Interviewer: Which surface of the target does the binder cover?

Designer: A largely hydrophobic patch of helices, strands and loops, edged with charged residues, on a RelE/ParE family toxin from a Pseudobutyrivibrio type II toxin-antitoxin system. Every structure and binding effect here is computed, not measured.

Interviewer: The target sequence is: MKIKYSPDAVDKLKDIKTVYGCKTYQKIRSSIQELSVMPKKGALVEDYIGIPNPYRCLHILKHYIFYRIDKNKKLIYITEVFNEREDFLNAMFGVNLRTQESVEYWGD

The starting 74-residue minibinder is: QSMRGTFRALQKLMKKVKTPEERREFYEQVRRVFREMVRRFLEGDDSDDDDGLVLFFYIFLIYQLIKQLKRQIQ

The two are predicted to dock like this:
Amino acid sequence: MKIKYSPDAVDKLKDIKTVYGCKTYQKIRSSIQELSVMPKKGALVEDYIGIPNPYRCLHILKHYIFYRIDKNKKLIYITEVFNEREDFLNAMFGVNLRTQESVEYWGD
Amino acid sequence: QSMRGTFRALQKLMKKVKTPEERREFYEQVRRVFREMVRRFLEGDDSDDDDGLVLFFYIFLIYQLIKQLKRQIQ
Repeated sequence: MKIKYSPDAVDKLKDIKTVYGCKTYQKIRSSIQELSVMPKKGALVEDYIGIPNPYRCLHILKHYIFYRIDKNKKLIYITEVFNEREDFLNAMFGVNLRTQESVEYWGD
Repeated sequence: QSMRGTFRALQKLMKKVKTPEERREFYEQVRRVFREMVRRFLEGDDSDDDDGLVLFFYIFLIYQLIKQLKRQIQ
């Protein structure tokens, strides 16, 4: 199956390469590429929350990779990549998670 | 009170939204729910690993809904 990345996922992978180095980047890329052969490797998000949704989540090297499978297009779409402990909510909102600014930014 | 109940209520409201003004109002409501869930995540104790991950999964889903609604408004 072919793998496509969202713009946000691409940006996060570039950050990972810069911050954590090439070895970490390559391991995460390799784990994502394995989905082309093993698309159901990631856990179903629905199983954890009981709400129907198309997403799966792969956990590797302290990162969460959210993706979905489009069987009709033979495509795996990498939706988001988040670091487990770092400013992953900042990456989602583009702001510091420990300030009121994130709340005010979304409250326009 | 529950995250599951909150998310299901949003799903029901989404099906009732028909006008552009109603869609904008719903978008603002979803953003308020998102703000609350993020606040709980940041203030929460992460010693109970399943609760933290479940909340994170809900935050992820709400974030996808926000992105979808933003595209529809624009």

Each design builds on the best design so far, and replacements carry forward only if predicted binding improves. How does D46->Y + Q64->S rank against the start?

Designer: The start is predicted to bind more strongly. Binder loop residue D46 loses its salt bridge to target R85, while serine in helix 3 loses glutamine's hydrogen bond to target E80 and contact with Y55. Either loss could matter.

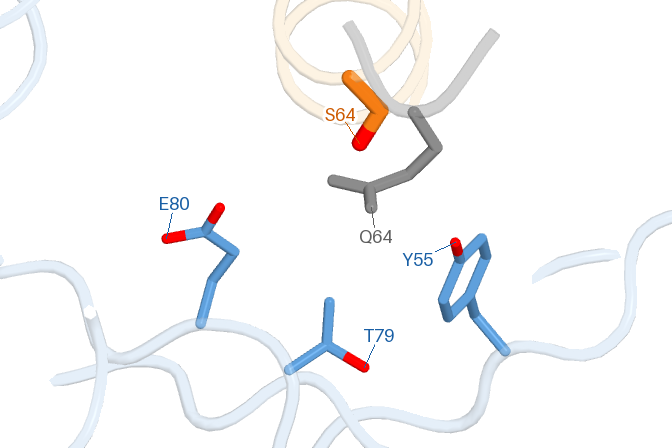
Q64->S, with the old side chain gray, the new one orange, and target Y55, T79 and E80 blue. The close-ups each come from a single predicted structure, whose polar contacts are dashed; the discussion ignores those that don't recur across predictions.

Interviewer: What does R31->M + F57->I do to affinity?

Designer: It lowers predicted affinity sharply. Binder F57, in helix 3, nestles among target V45, Y48, I49, C57 and F66. Shorter, branched isoleucine misses V45 and C57, suggesting a poorly filled pocket. The binder shifts, and its position 31 stops grazing target W106.

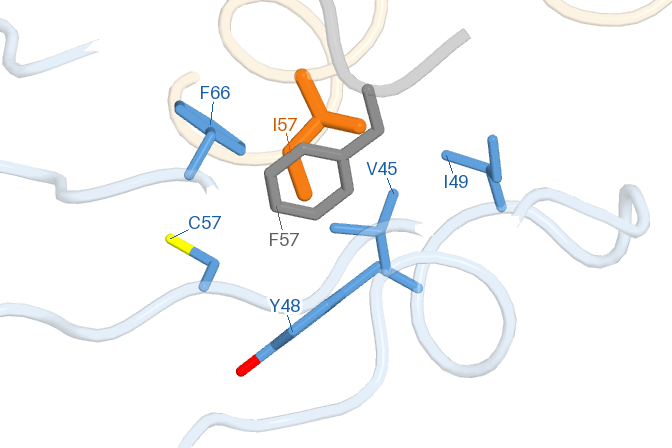
F57->I among target V45, Y48, I49, C57 and F66.

Interviewer: Could F57->W + Y58->M cost some grip?

Designer: Yes, the modelled grip loosens greatly, though no reliable pose emerges. Tryptophan may crowd the pocket, and methionine lacks the hydroxyl that suits binder Y58 to hydrogen bonding with target I49's backbone.

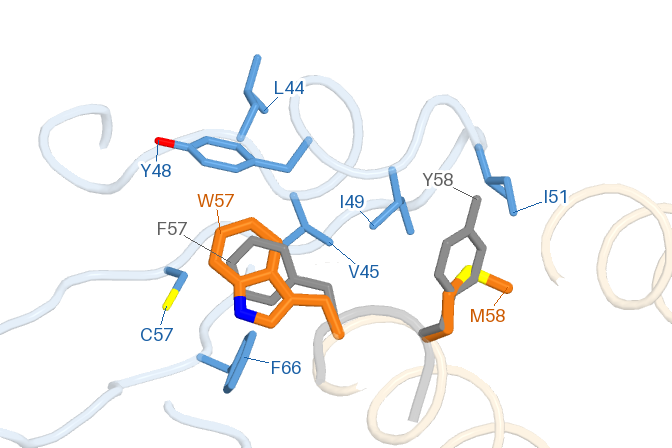
F57->W + Y58->M with target Y48, I49, I51 and F66.

Interviewer: Would you expect L42->A + F56->M to help engagement?

Designer: No, predicted engagement seems unaffected. Binder position 42 only brushes target L89 either way. Flexible methionine retains phenylalanine's contacts with target Y64, F66 and F88, giving up F82.

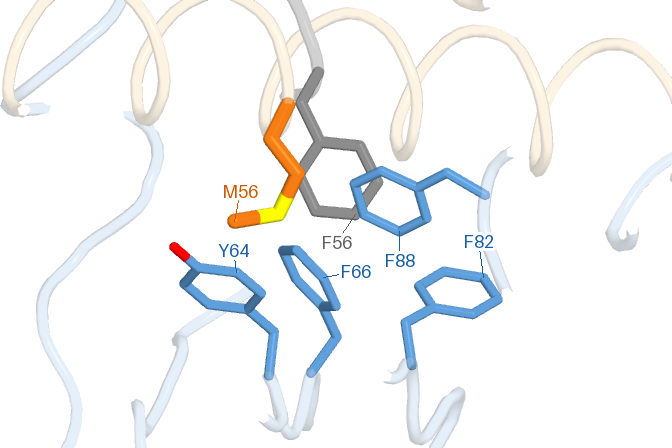
F56->M beside target Y64, F66, F82 and F88.

Interviewer: Does F57->L + Y63->W improve complementarity?

Designer: No, computed binding worsens. Leucine keeps the pocket contacts except target C57, but its forked shape may fit less well. Further along helix 3, tryptophan trades tyrosine's packing against target E80 and M92 for a hydrogen bond to E80.

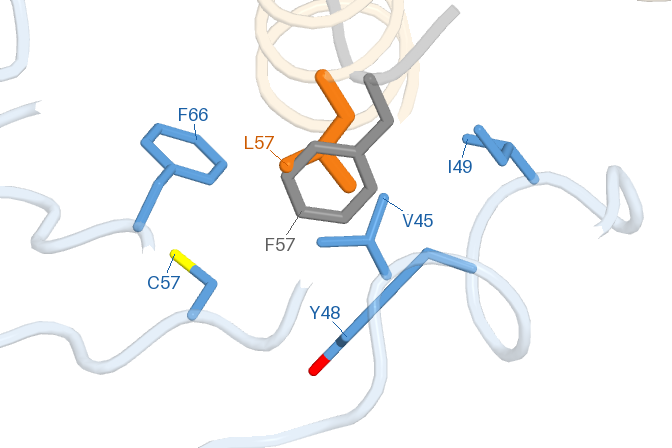
F57->L among target V45, Y48, I49, C57 and F66.

Interviewer: Is R31->V + F34->W likely to hurt the interaction?

Designer: No, it is predicted to stay about the same. In helix 2, valine drops the faint touch on target W106, and the larger ring at 34 exchanges target M92 for A91 and V95, perhaps an even hydrophobic trade.

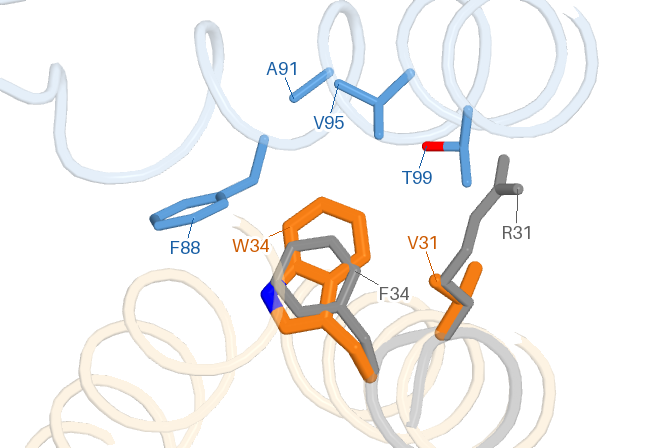
R31->V + F34->W near target A91 and V95, with the old binder overlaid on the new pose.

Interviewer: Which binds more strongly, F7->I + K67->H or the best design so far?

Designer: The best design so far, by prediction. In helix 1, isoleucine still meets target I51. Shorter, mostly neutral histidine loses lysine's salt bridges to target D8 and E80, plausibly the greater cost. The pose moves, and binder Y58 and Q64 lose hydrogen bonds.

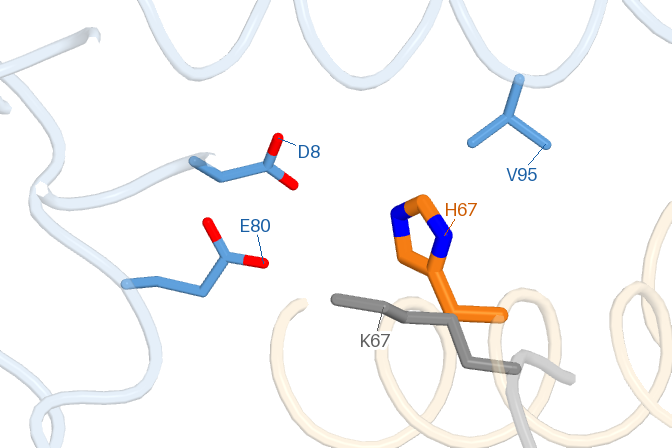
K67->H with target D8, E80 and V95.

Interviewer: How does R31->I + Y63->K affect affinity?

Designer: Predicted affinity rises, so both replacements carry forward. Where tyrosine rested against target E80 and M92, lysine forms salt bridges with D8 and E80 and meets W106 and G107; positive charge probably suits this acidic spot. Isoleucine also reaches target V103 and the binder repositions, so credit is uncertain.

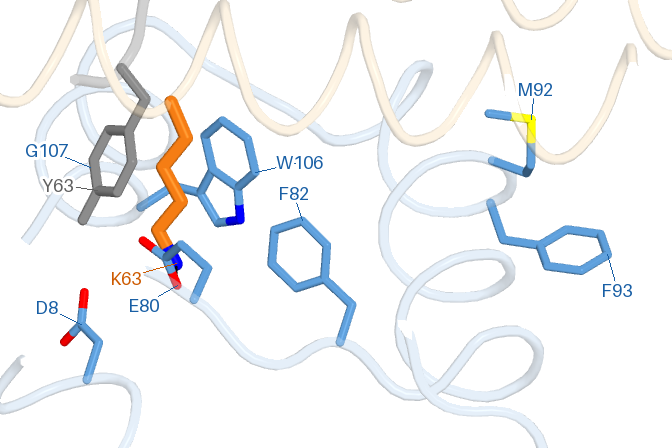
Y63->K near target D8, E80, M92, W106 and G107.

Interviewer: Could R8->Y + L61->I loosen the grip?

Designer: Yes, severely in the model. Binder position 8 only skims the target loop around I51 either way. In helix 3, position 61 keeps target N53 and Y55 but swaps I49 for V45. Leucine's shape may matter, though these contacts hardly explain so large a drop.

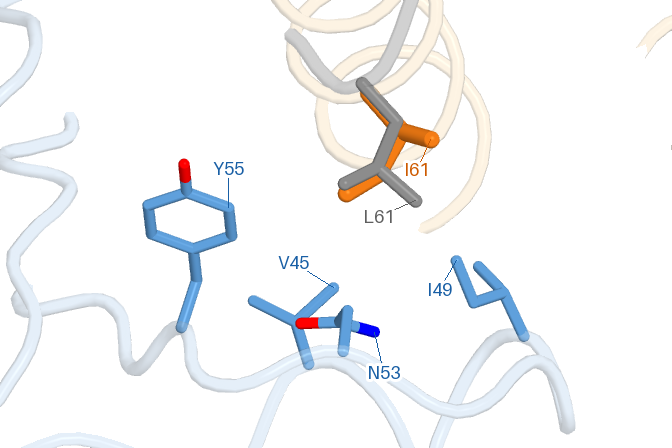
L61->I beside target V45, I49, N53 and Y55.

Interviewer: Should R4->V + K67->Y help the binder engage?

Designer: No, it is expected to hinder engagement. Valine loses arginine's hydrogen bond to target I49's backbone. Tyrosine offers a hydrogen bond to target D8 in place of salt bridges to D8 and E80, again suggesting that charge matters there.

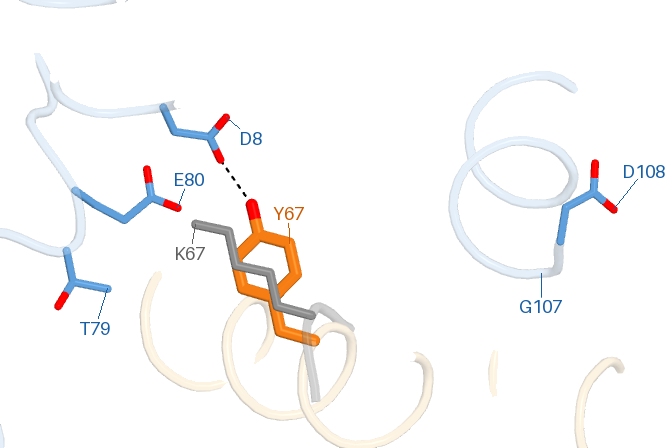
K67->Y near target D8, E80 and G107.

Interviewer: Does L53->N + Y58->S make a better fit?

Designer: No, predicted binding is far worse. Asparagine still meets target Y48 but hydrogen bonds to Y64 instead of packing against it, and serine scarcely reaches target I49, where tyrosine rested. The pose shifts. Small polar groups probably cover this hydrophobic surface poorly.

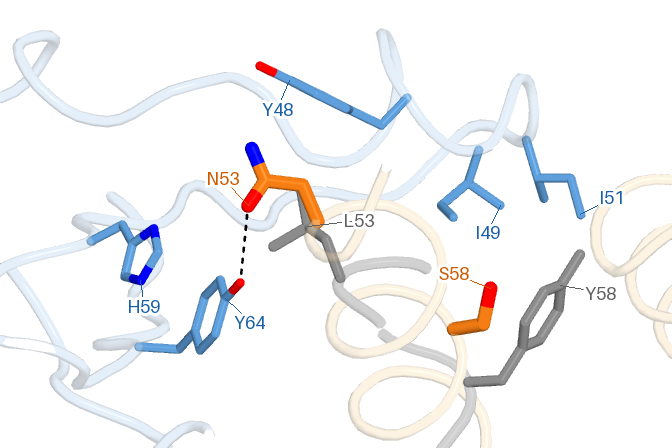
L53->N + Y58->S with target Y48, I49 and Y64.

Interviewer: Might V54->Q + F57->M harm the interaction?

Designer: No, it is predicted to help, and both replacements stay. Longer glutamine lies against target Y48 and I49, which valine only grazed. Methionine loses target C57 but holds V45, Y48, I49 and F66. Leucine had those same partners, so the gain may reflect methionine's flexibility, glutamine's reach, or both.

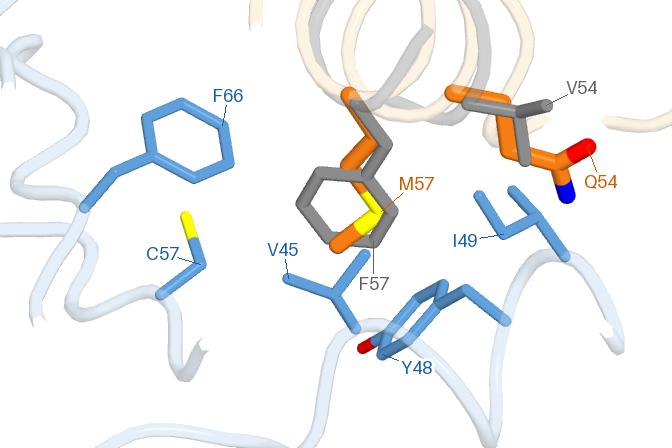
V54->Q + F57->M among target V45, Y48, I49 and F66.

Interviewer: How does L42->K + G52->R rank against the best design so far?

Designer: The new design appears stronger in the prediction, and both replacements are kept. The contacts don't explain it well: binder position 42 has no steady partner either way, and arginine, replacing a glycine without contacts, sits near like-charged target R85. Elsewhere, binder Y27 gains contact with target W106.

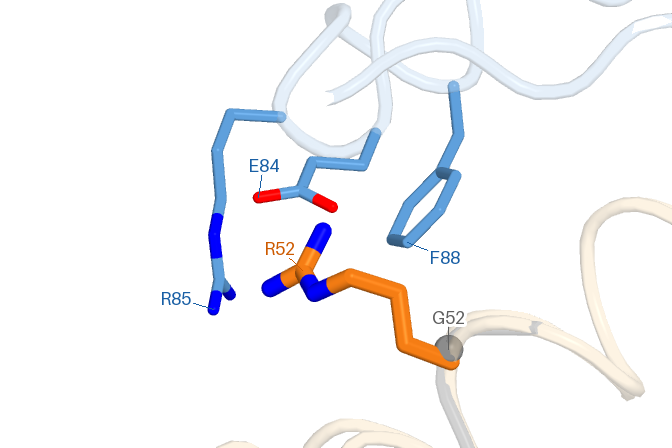
G52->R near target E84, R85 and F88.

Interviewer: What happens to affinity with I31->R + F56->I?

Designer: Computed affinity falls. Arginine reaches target F93, but isoleucine at 56 gives up target E84, E86 and A91 while adding F66. Binder Q54, L55 and Y58 also lose contacts, so the broad ring may help seat helix 3.

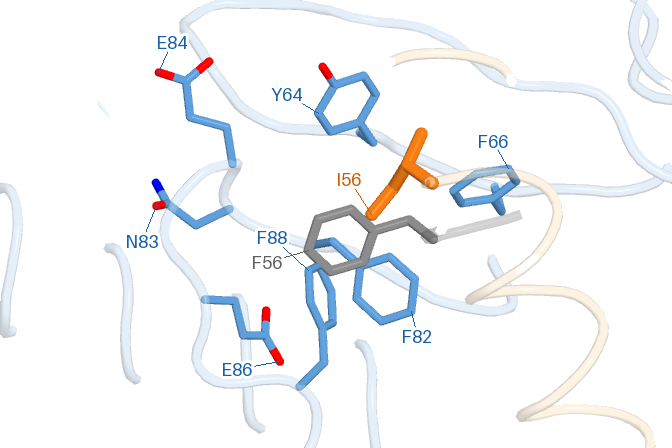
F56->I among target Y64, F66, F82, E84, E86 and F88.

Interviewer: Could L53->R + I62->V weaken the hold?

Designer: Yes, the predicted hold weakens. Arginine keeps target Y48 and Y64, adding a hydrogen bond to Y48, and valine still meets target M92. However, binder Q54 stops packing against target Y48 and I49, perhaps displaced by its long, charged neighbor.

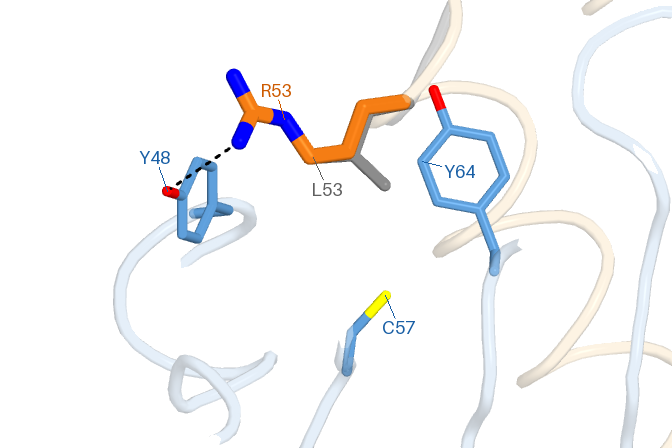
L53->R beside target Y48, C57 and Y64.

Interviewer: Would P20->K + D50->R aid engagement?

Designer: No, modelled engagement holds steady. These positions, in helices 2 and 3, make no lasting target contact before or after, so the added positive charge presumably finds no partner.

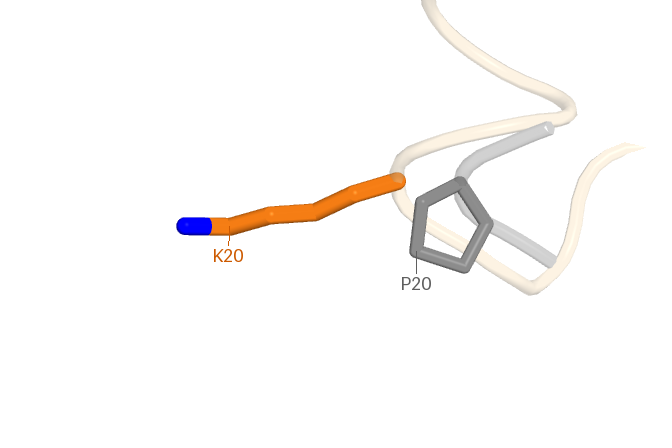
P20->K, with no target residue close enough to draw.

Interviewer: Does M57->I + I66->L improve the interface?

Designer: No, predicted binding worsens. Isoleucine at 57 again misses target V45, and binder Q54 loses its packing. Position 66 moves from target W106 to L97, and binder Y27 also leaves W106.

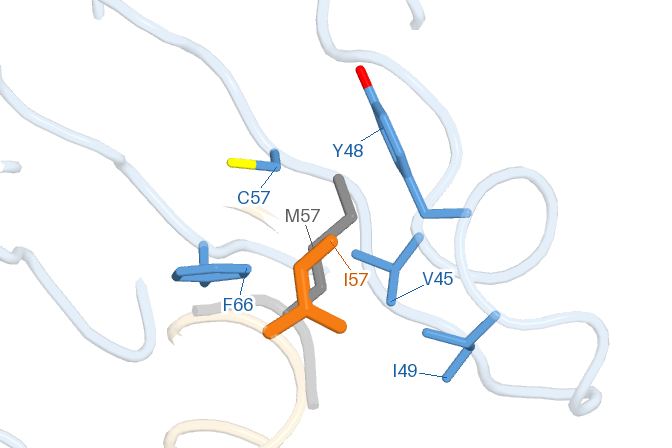
M57->I among target V45, Y48, I49 and F66.

Interviewer: Is I66->L + K70->R likely to hurt?

Designer: Yes, the predicted damage is large. Leucine leaves target W106 and merely brushes L97, while arginine settles on target T99 instead of skimming Y105 and W106. Binder Y27 loses W106 too, so uncovering that ring may be costly.

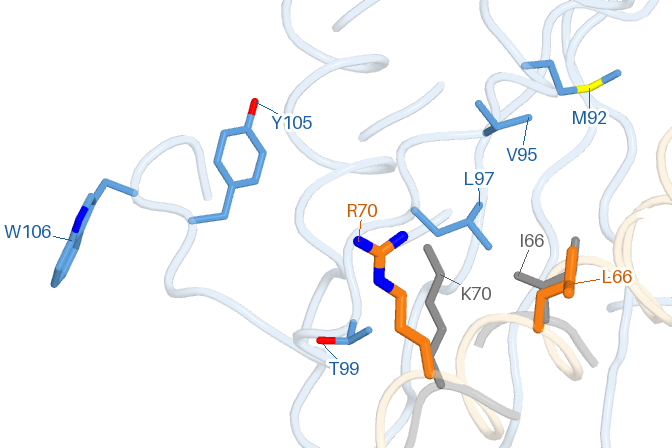
I66->L + K70->R near target L97, T99, Y105 and W106.

Interviewer: Which design is best overall?

Designer: The one carrying R31->I + L42->K + G52->R + V54->Q + F57->M + Y63->K. It is predicted to bind far better than the start, with a confidently modelled interface.

Its sequence is: QSMRGTFRALQKLMKKVKTPEERREFYEQVIRVFREMVRRFKEGDDSDDDDRLQLFMYIFLIKQLIKQLKRQIQ

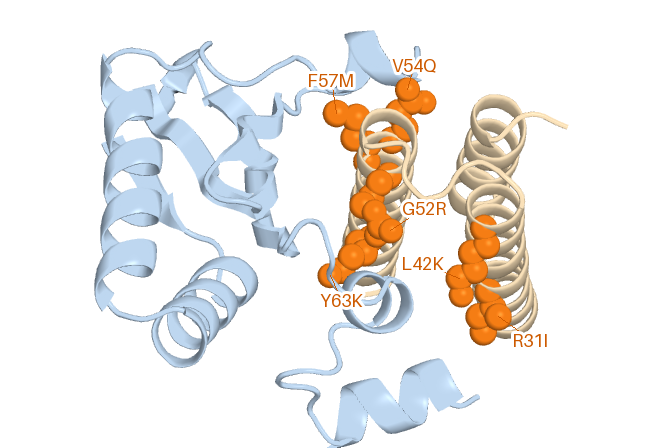
The final complex, with the target pale blue, the binder pale orange, and side chains differing from the start as orange spheres.

Interviewer: What does this target want from a binder?

Designer: The predictions favor a hydrophobic face on binder helix 3: L53 against target Y48 and Y64, F60 against target Y55 and F66, and Y58 and L61 against target I49. Binder position 56 suits phenylalanine, with methionine apparently tolerated. Methionine at 57, paired with glutamine at 54, suits the pocket around target V45 and Y48.

Alongside that face, they favor binder lysines at 63 and 67 by the target's acidic D8 and E80, and binder Y27 and I66 over target W106. Binder F34, V38 and F41 cover target F88, while R4 and F7 cover target I51.

They disfavor branched or oversized side chains at binder position 57, isoleucine at 56 or 61, small polar residues at 53 and 58, arginine at 53, leucine at 66, and losing the charge at 67. Because the replacements come in pairs, each single-position preference remains an inference.